The starting design is a 66-residue minibinder that lays three strands and two helices against a largely helical face of a dual specificity phosphatase from Pandoravirus.

Target sequence: MSSDNRGINNDVDPRNHASRIYPGLHLGSVDALKALARASPADQAGWCVVTLLSHQEKQGVPLPRYVDAHLLFVLDDVPSTDLSKHFEQCHAFIESAMARGKRVLVHCLAGISRSPTIVCAHLMLKCGMNAIGALDTVRRARPFVDPNPAFCCQLMALSLALASPSLPRGIYHRTGPAA

Starting binder sequence: MKKLEAMYDSDGKAIITVYYDEETGKIKIDLKFDEDQNKESKKTLRAVFKNNPEILAKIDISSLED

The two are predicted to dock like this:
Amino acid sequence: MSSDNRGINNDVDPRNHASRIYPGLHLGSVDALKALARASPADQAGWCVVTLLSHQEKQGVPLPRYVDAHLLFVLDDVPSTDLSKHFEQCHAFIESAMARGKRVLVHCLAGISRSPTIVCAHLMLKCGMNAIGALDTVRRARPFVDPNPAFCCQLMALSLALASPSLPRGIYHRTGPAA
Amino acid sequence: MKKLEAMYDSDGKAIITVYYDEETGKIKIDLKFDEDQNKESKKTLRAVFKNNPEILAKIDISSLED
């Protein structure tokens, strides 16, 4: 008889600091992670998490110890960071979590740059979107998303790689995972 | 040239535009960041494309040079 929304403290629900991209996939800030860490073990067990934080940002952040799986990257939101090395791993992690019936939180500090890039790459790999279609989908749910220039370039490079045999045709533009 | 794809910042400003040059058969990439960000982003793109020679062969690399 858990899951009754009446009486749930919104400060502990990670969705209050996150945006739902599609059913089961949430993009958020470190405040969403903190909210999840305060939730009961049973509520945490319904989640898988991808964390992208710098060493400094990770200091003192409580981790949600009862989530089903937690993929954690220690990396900076700077142009020299190569997120593209992690696109396939993050995509596979999200797919595995969905297959197990879990909700997924993908987060960084503010949910503006690092975690939106990972979600965009996931949408591109899952749904065949190009980079702009993926970014438009994410911005529809979280309008202030603004990946740093190097991450935008990494998404464009993925878009070109996925389209390579079929340029300038063969890319199917999609509006995102089916709602 | 034929526009293939563009990416936009949160204000709706085009920040990356990709063109196909039908005369050369090459892709040109136009970056509209500030000077320091463009330099670093071109360096990142060159590094990423070095790991994908099939795509690199299709790029007009002069658009990614300083």

Binder Met7, Ile15, Ile16, Val18, Leu31 and Leu45 cover a hydrophobic patch formed by target Cys152, Cys153 and Met156. Around it, binder Glu5, Tyr8, Thr44 and Lys58 make hydrogen bonds. All structures are computed rather than measured, as is every judgment of whether a change helps, harms or maintains binding. Each step mutates the parent, the best design up to that point, and mutations always refer to the binder.

Step 1 combines Glu5Met, Met7Phe and Ser41Pro. Glu5 hydrogen-bonds to target Ser159 and the backbone of Ala131 and Ile132, Met7 rests on target Ala131, Cys152, Leu155 and Met156, and Ser41 only grazes the surface. By the model, the variant is much less likely to bind. It cannot be placed reliably, so contacts offer no explanation, though proline may disrupt the binder's first helix.

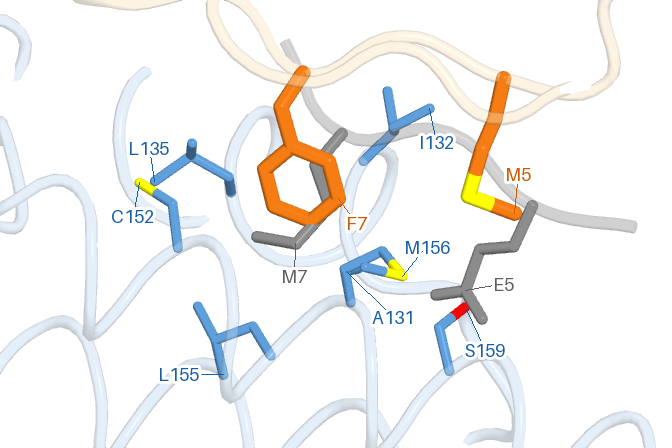
Met7Phe and Glu5Met near target Ala131, Ile132, Cys152 and Met156, with old side chains gray, new ones orange and target residues blue. The close-ups each come from a single predicted structure, whose polar contacts are dashed; the discussion ignores those that don't recur across predictions.

Step 2 makes Glu5Arg, Glu40Val and Thr44Met. In the first helix, Glu40 touches target Pro79, while Thr44 bonds to that proline's backbone and meets target Gln154. Predicted binding becomes less likely. Arg5, Val40 and Met44 touch target Ile132, Pro79 and Gln154, respectively, but the hydrogen bonds from positions 5 and 44 are gone, a plausible cause.

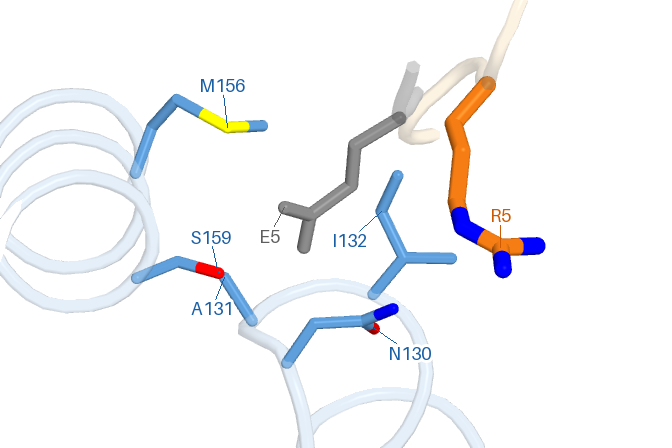
Glu5Arg beside target Asn130, Ala131, Ile132 and Ser159.

Step 3 changes the same first-strand positions as step 1, with Glu5Tyr and Met7Val, and adds Asp9Tyr at a loop residue that brushes target Arg139 and Asp146. The model finds this design far less likely to bind. Tyr9 gains contact with target Asp146, but Tyr5 lacks the glutamate's hydrogen bonds and the shorter Val7 scarcely reaches the hydrophobic patch. Either loss could contribute.

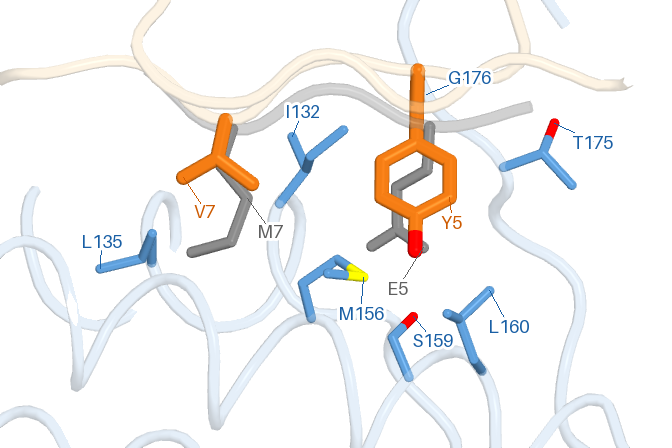
Glu5Tyr and Met7Val with target Ile132, Leu135 and Met156.

Step 4 introduces Leu31Arg, Thr44Ser and Lys58Thr. Leu31 sits on target Cys153, Thr44 bonds to target Pro79, and Lys58 bonds to target Ser164. Binding is computed to be much less likely, and no dependable arrangement emerges. Placing a charged arginine on the hydrophobic patch may be costly, but its effect is not isolated.

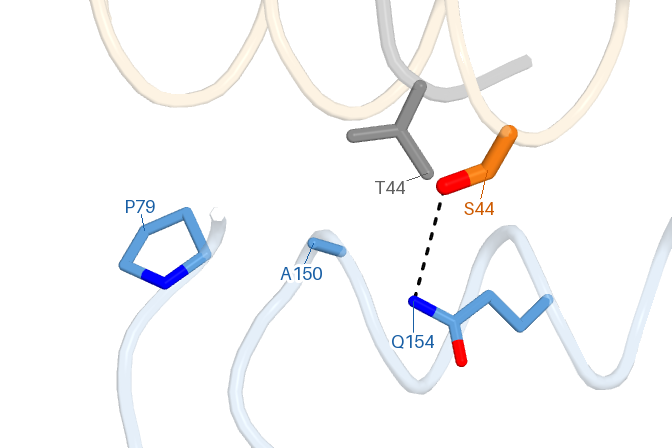
Thr44Ser near target Pro79, Ala150 and Gln154.

Step 5 applies Ser10Gly, Gln37Met and Ser41Met. Ser10 contacts target Asp146, Gln37 contacts target Pro149, and Ser41 skims target Pro149, Ala150 and Cys153. The result is far less likely to bind, according to the model. Its position on the target is uncertain, leaving the cause unresolved.

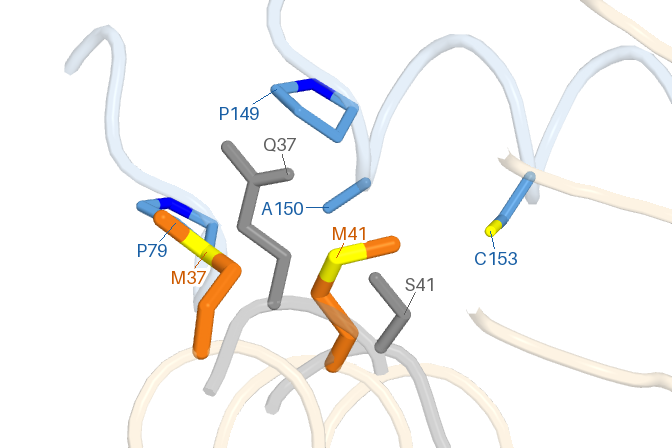
Ser41Met and Gln37Met with target Pro79, Pro149, Ala150 and Cys153.

Step 6 makes Ser10Lys alone, where the serine lies against target Asp146. The model rates the variant more likely to bind, and it becomes the parent. Lys10 keeps that contact and adds a hydrogen bond to the aspartate through its own backbone. A positive charge near the acidic side chain may also help, although no salt bridge is seen.

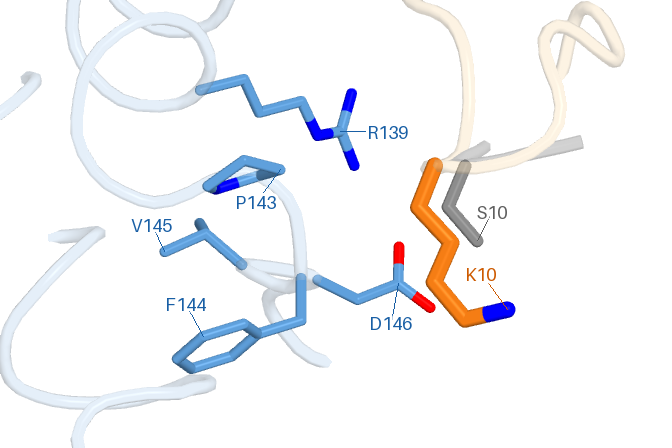
Ser10Lys beside target Arg139, Phe144 and Asp146.

Step 7 brings together Glu5Phe, Phe33Tyr and Leu45Phe. Glu5 bonds to the target backbone, Phe33 lies on target Pro149, and Leu45 on target Cys153. The computed likelihood of binding falls. Tyr33 holds its contact and Phe45 extends to target Ala157, but Phe5 cannot form the glutamate's hydrogen bonds. Binder Leu31 also leaves target Cys153, perhaps crowded by the ring at position 45.

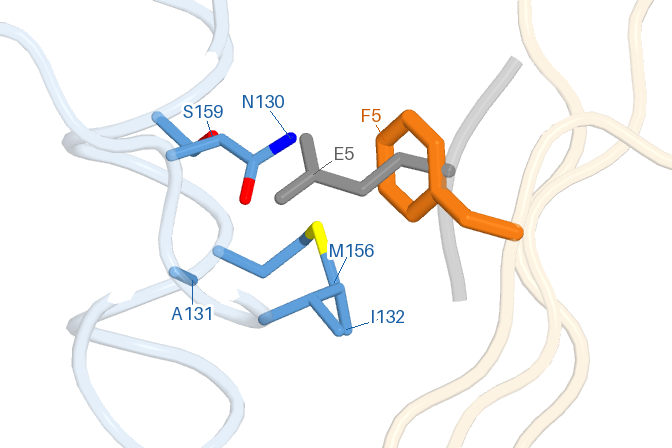
Glu5Phe among target Ala131, Ile132, Met156 and Ser159.

Step 8 tests Glu5Tyr by itself, replacing the carboxylate that bonds to target Ala131, Ile132 and Ser159. This mutation leaves the design much less likely to bind in the model. Tyr5 lies against target Ile132 and Met156 without hydrogen bonding, and binder Met7 and Tyr8 lose some packing. Backbone amides exposed at the start of a target helix probably suit a carboxylate far better than an aromatic ring.

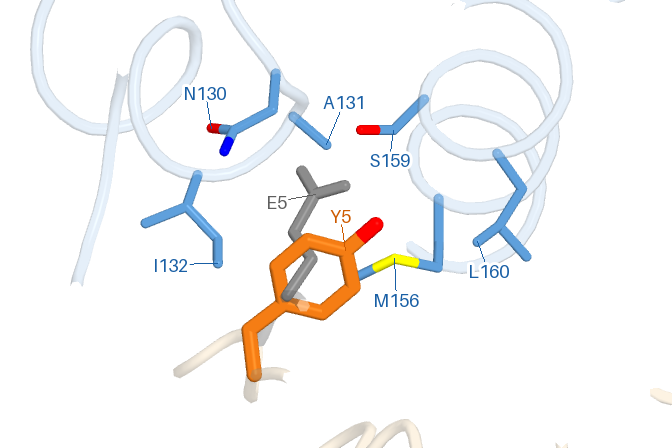
Glu5Tyr among target Ala131, Ile132, Met156 and Ser159.

Step 9, Lys58Glu, reverses the charge of a second-helix residue that hydrogen-bonds to target Ser164. The mutant is predicted to be less likely to bind. Glu58 makes only glancing contact with target Ser164 and Leu167, and binder Glu5 loses its bonds to target Ala131 and Ser159. Weaker polar anchoring at both sites may account for the decline.

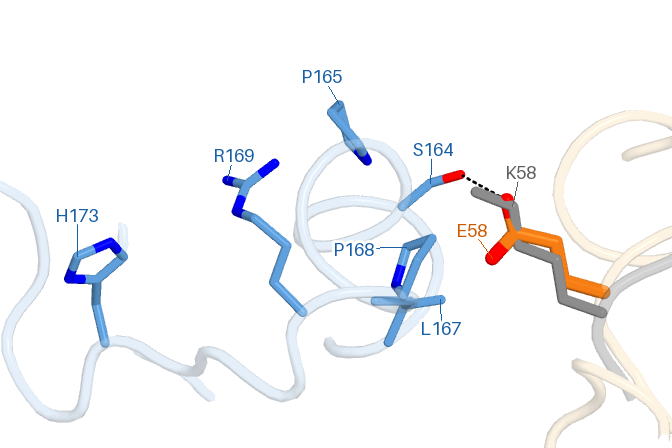
Lys58Glu near target Ser164, Leu167 and Arg169.

Step 10 comprises Leu4Pro, Lys10Thr and Phe33Val. Leu4 has no persistent target contact, whereas Lys10 engages target Asp146 and Phe33 target Pro149. By the model, binding is far less likely. Thr10 and Val33 retain those partners, and Thr10 even adds a side-chain hydrogen bond, but binder Glu5 loses its bonds to the target backbone. The neighboring proline may distort the first strand.

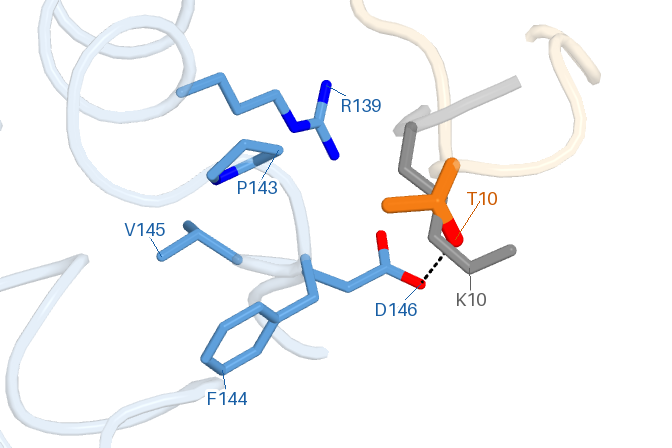
Lys10Thr beside target Phe144 and Asp146.

Step 11 makes Tyr20Trp and Gly25Asp, at positions without stable target contacts, and Glu40Leu, at a residue touching target Pro79. The modelled design is about as likely to bind as the parent, which is retained. Trp20 reaches target Pro168 and Arg169, Asp25 grazes Pro168, and Leu40 stays on Pro79. Binder Glu5 exchanges its usual hydrogen bonds for one to target Asn130, so gains and losses may cancel.

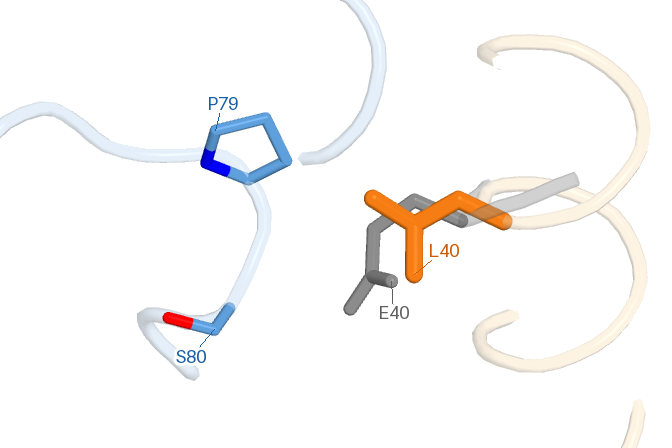
Glu40Leu next to target Pro79 and Ser80.

Step 12 introduces Ala6Glu, Met7Leu and Val18Ala. Ala6 lightly touches target Ile132 and Met156, Met7 lies on the hydrophobic patch, and Val18 meets target Met156. The combination is more likely to bind, by the model, and is carried forward. Glu6 stays peripheral, Leu7 trades target Leu155 for Ile132, and Ala18 and binder Ile27 both reach target Leu160. The sheet may settle more closely on the target, though no single mutation can be credited.

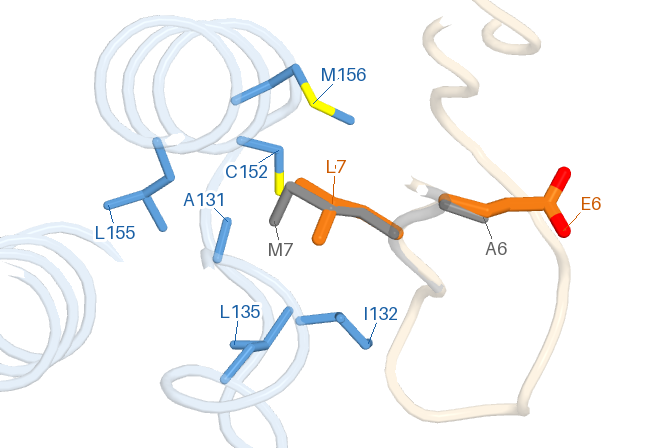
Met7Leu and Ala6Glu with target Ala131, Ile132, Cys152 and Met156.

Step 13 combines Glu6Gln, Thr44Ser and Ile55Leu. Glu6 has only marginal contacts, Thr44 meets target Pro79 and Gln154, and Ile55 covers target Leu160 and Ala161. The predicted likelihood of binding rises, making this the new parent. Gln6 remains marginal, Leu55 keeps the same partners, and Ser44 hydrogen-bonds to Gln154 instead of Pro79, which may contribute. Since Thr44Ser is tolerated here, the result of step 4 more probably reflects Leu31Arg or Lys58Thr.

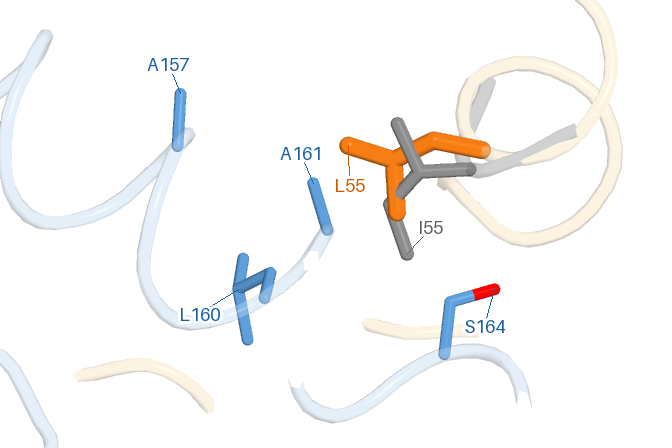
Ile55Leu beside target Ala157, Leu160, Ala161 and Ser164.

Step 14 makes Asn52Phe at a loop residue that just reaches target Ala161. The model judges the variant less likely to bind. Phe52 finds no lasting partner, and binder Ile27 loses target Leu160. The contacts explain little, but asparagine may support a loop shape that phenylalanine disfavors.

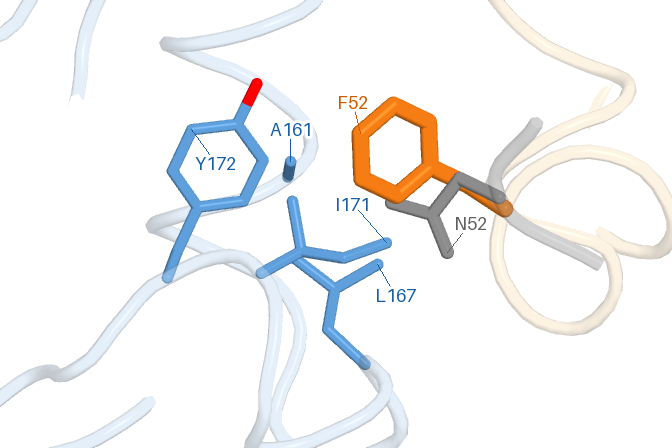
Asn52Phe with target Ala161, Leu167, Ile171 and Tyr172.

Step 15, Leu45Ala, shortens a side chain resting on target Cys153. Binding becomes less likely in the model. Ala45 still touches the cysteine, but the binder shifts. Despite some new contacts, its Ile16 and Leu31 come away from target Cys152 and Cys153, and Ser44 bonds to target Pro79 instead of Gln154. Leucine's bulk probably helps set the binder's position.

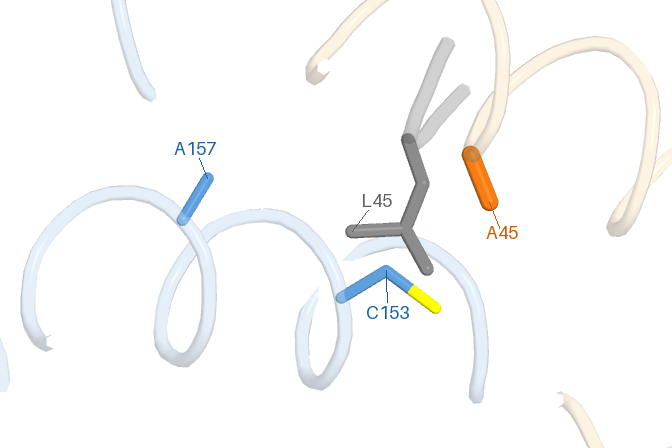
Leu45Ala next to target Cys153 and Ala157.

Step 16 tests Glu5Met alone, where the glutamate still bonds to target Ala131, Ile132 and Ser159. This design is computed to be less likely to bind. Met5 contacts target Ile132, Met156 and Ser159 without hydrogen bonds, and binder Tyr8 and Ile27 lose packing. As with tyrosine, nonpolar contact apparently does not compensate for the carboxylate.

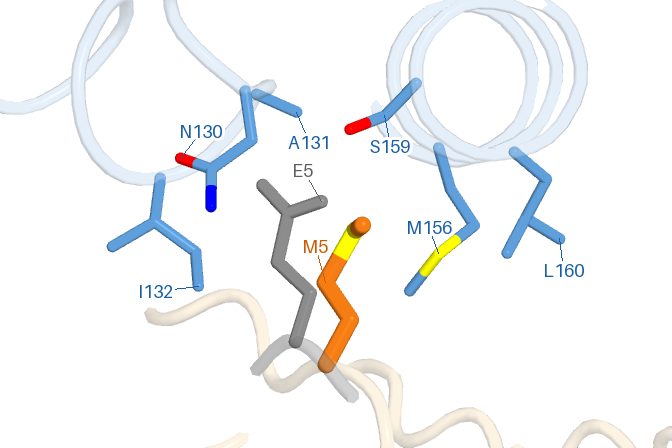
Glu5Met among target Ala131, Ile132, Met156 and Ser159.

The best design overall comes from step 13 and carries Ala6Gln, Met7Leu, Ser10Lys, Val18Ala, Thr44Ser and Ile55Leu relative to the start. By the model, it is far more likely to bind than the starting design, and its interface is predicted with confidence.

Final binder sequence: MKKLEQLYDKDGKAIITAYYDEETGKIKIDLKFDEDQNKESKKSLRAVFKNNPELLAKIDISSLED

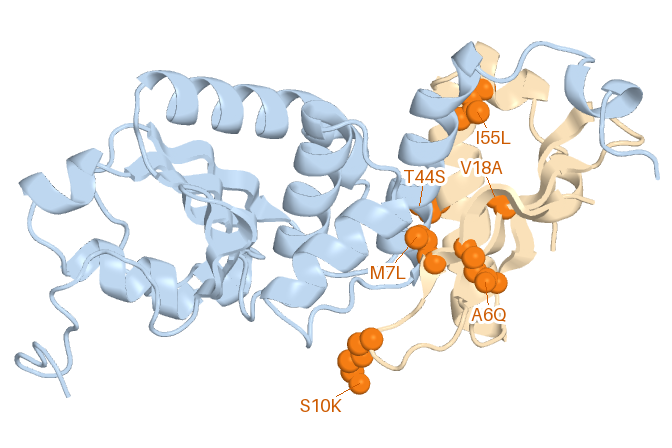
The final complex, with the target pale blue, the binder pale orange and side chains that differ from the start as orange spheres.

For this target, the predictions favor a hydrophobic center with polar anchors at its edges. Binder Leu7, Ile15, Ile16, Ala18, Leu31 and Leu45 supply aliphatic cover for target Cys152, Cys153 and Met156. Binder Phe33 extends it to target Pro149, and binder Ile27, Phe49 and Leu55 to target Ala157, Leu160 and Ala161. Single mutations support glutamate at position 5 for the target backbone at Ala131 and Ile132, lysine at 10 beside target Asp146, and lysine at 58 for target Ser164. Serine at 44, facing target Gln154, is supported only in combination, as are Leu7, Ala18 and Leu55. The predictions argue against aromatic or nonpolar residues at 5, glutamate at 58, alanine at 45 and phenylalanine at 52. Less certainly, they also disfavor a charge on the hydrophobic center and proline within the binder's strands or helices.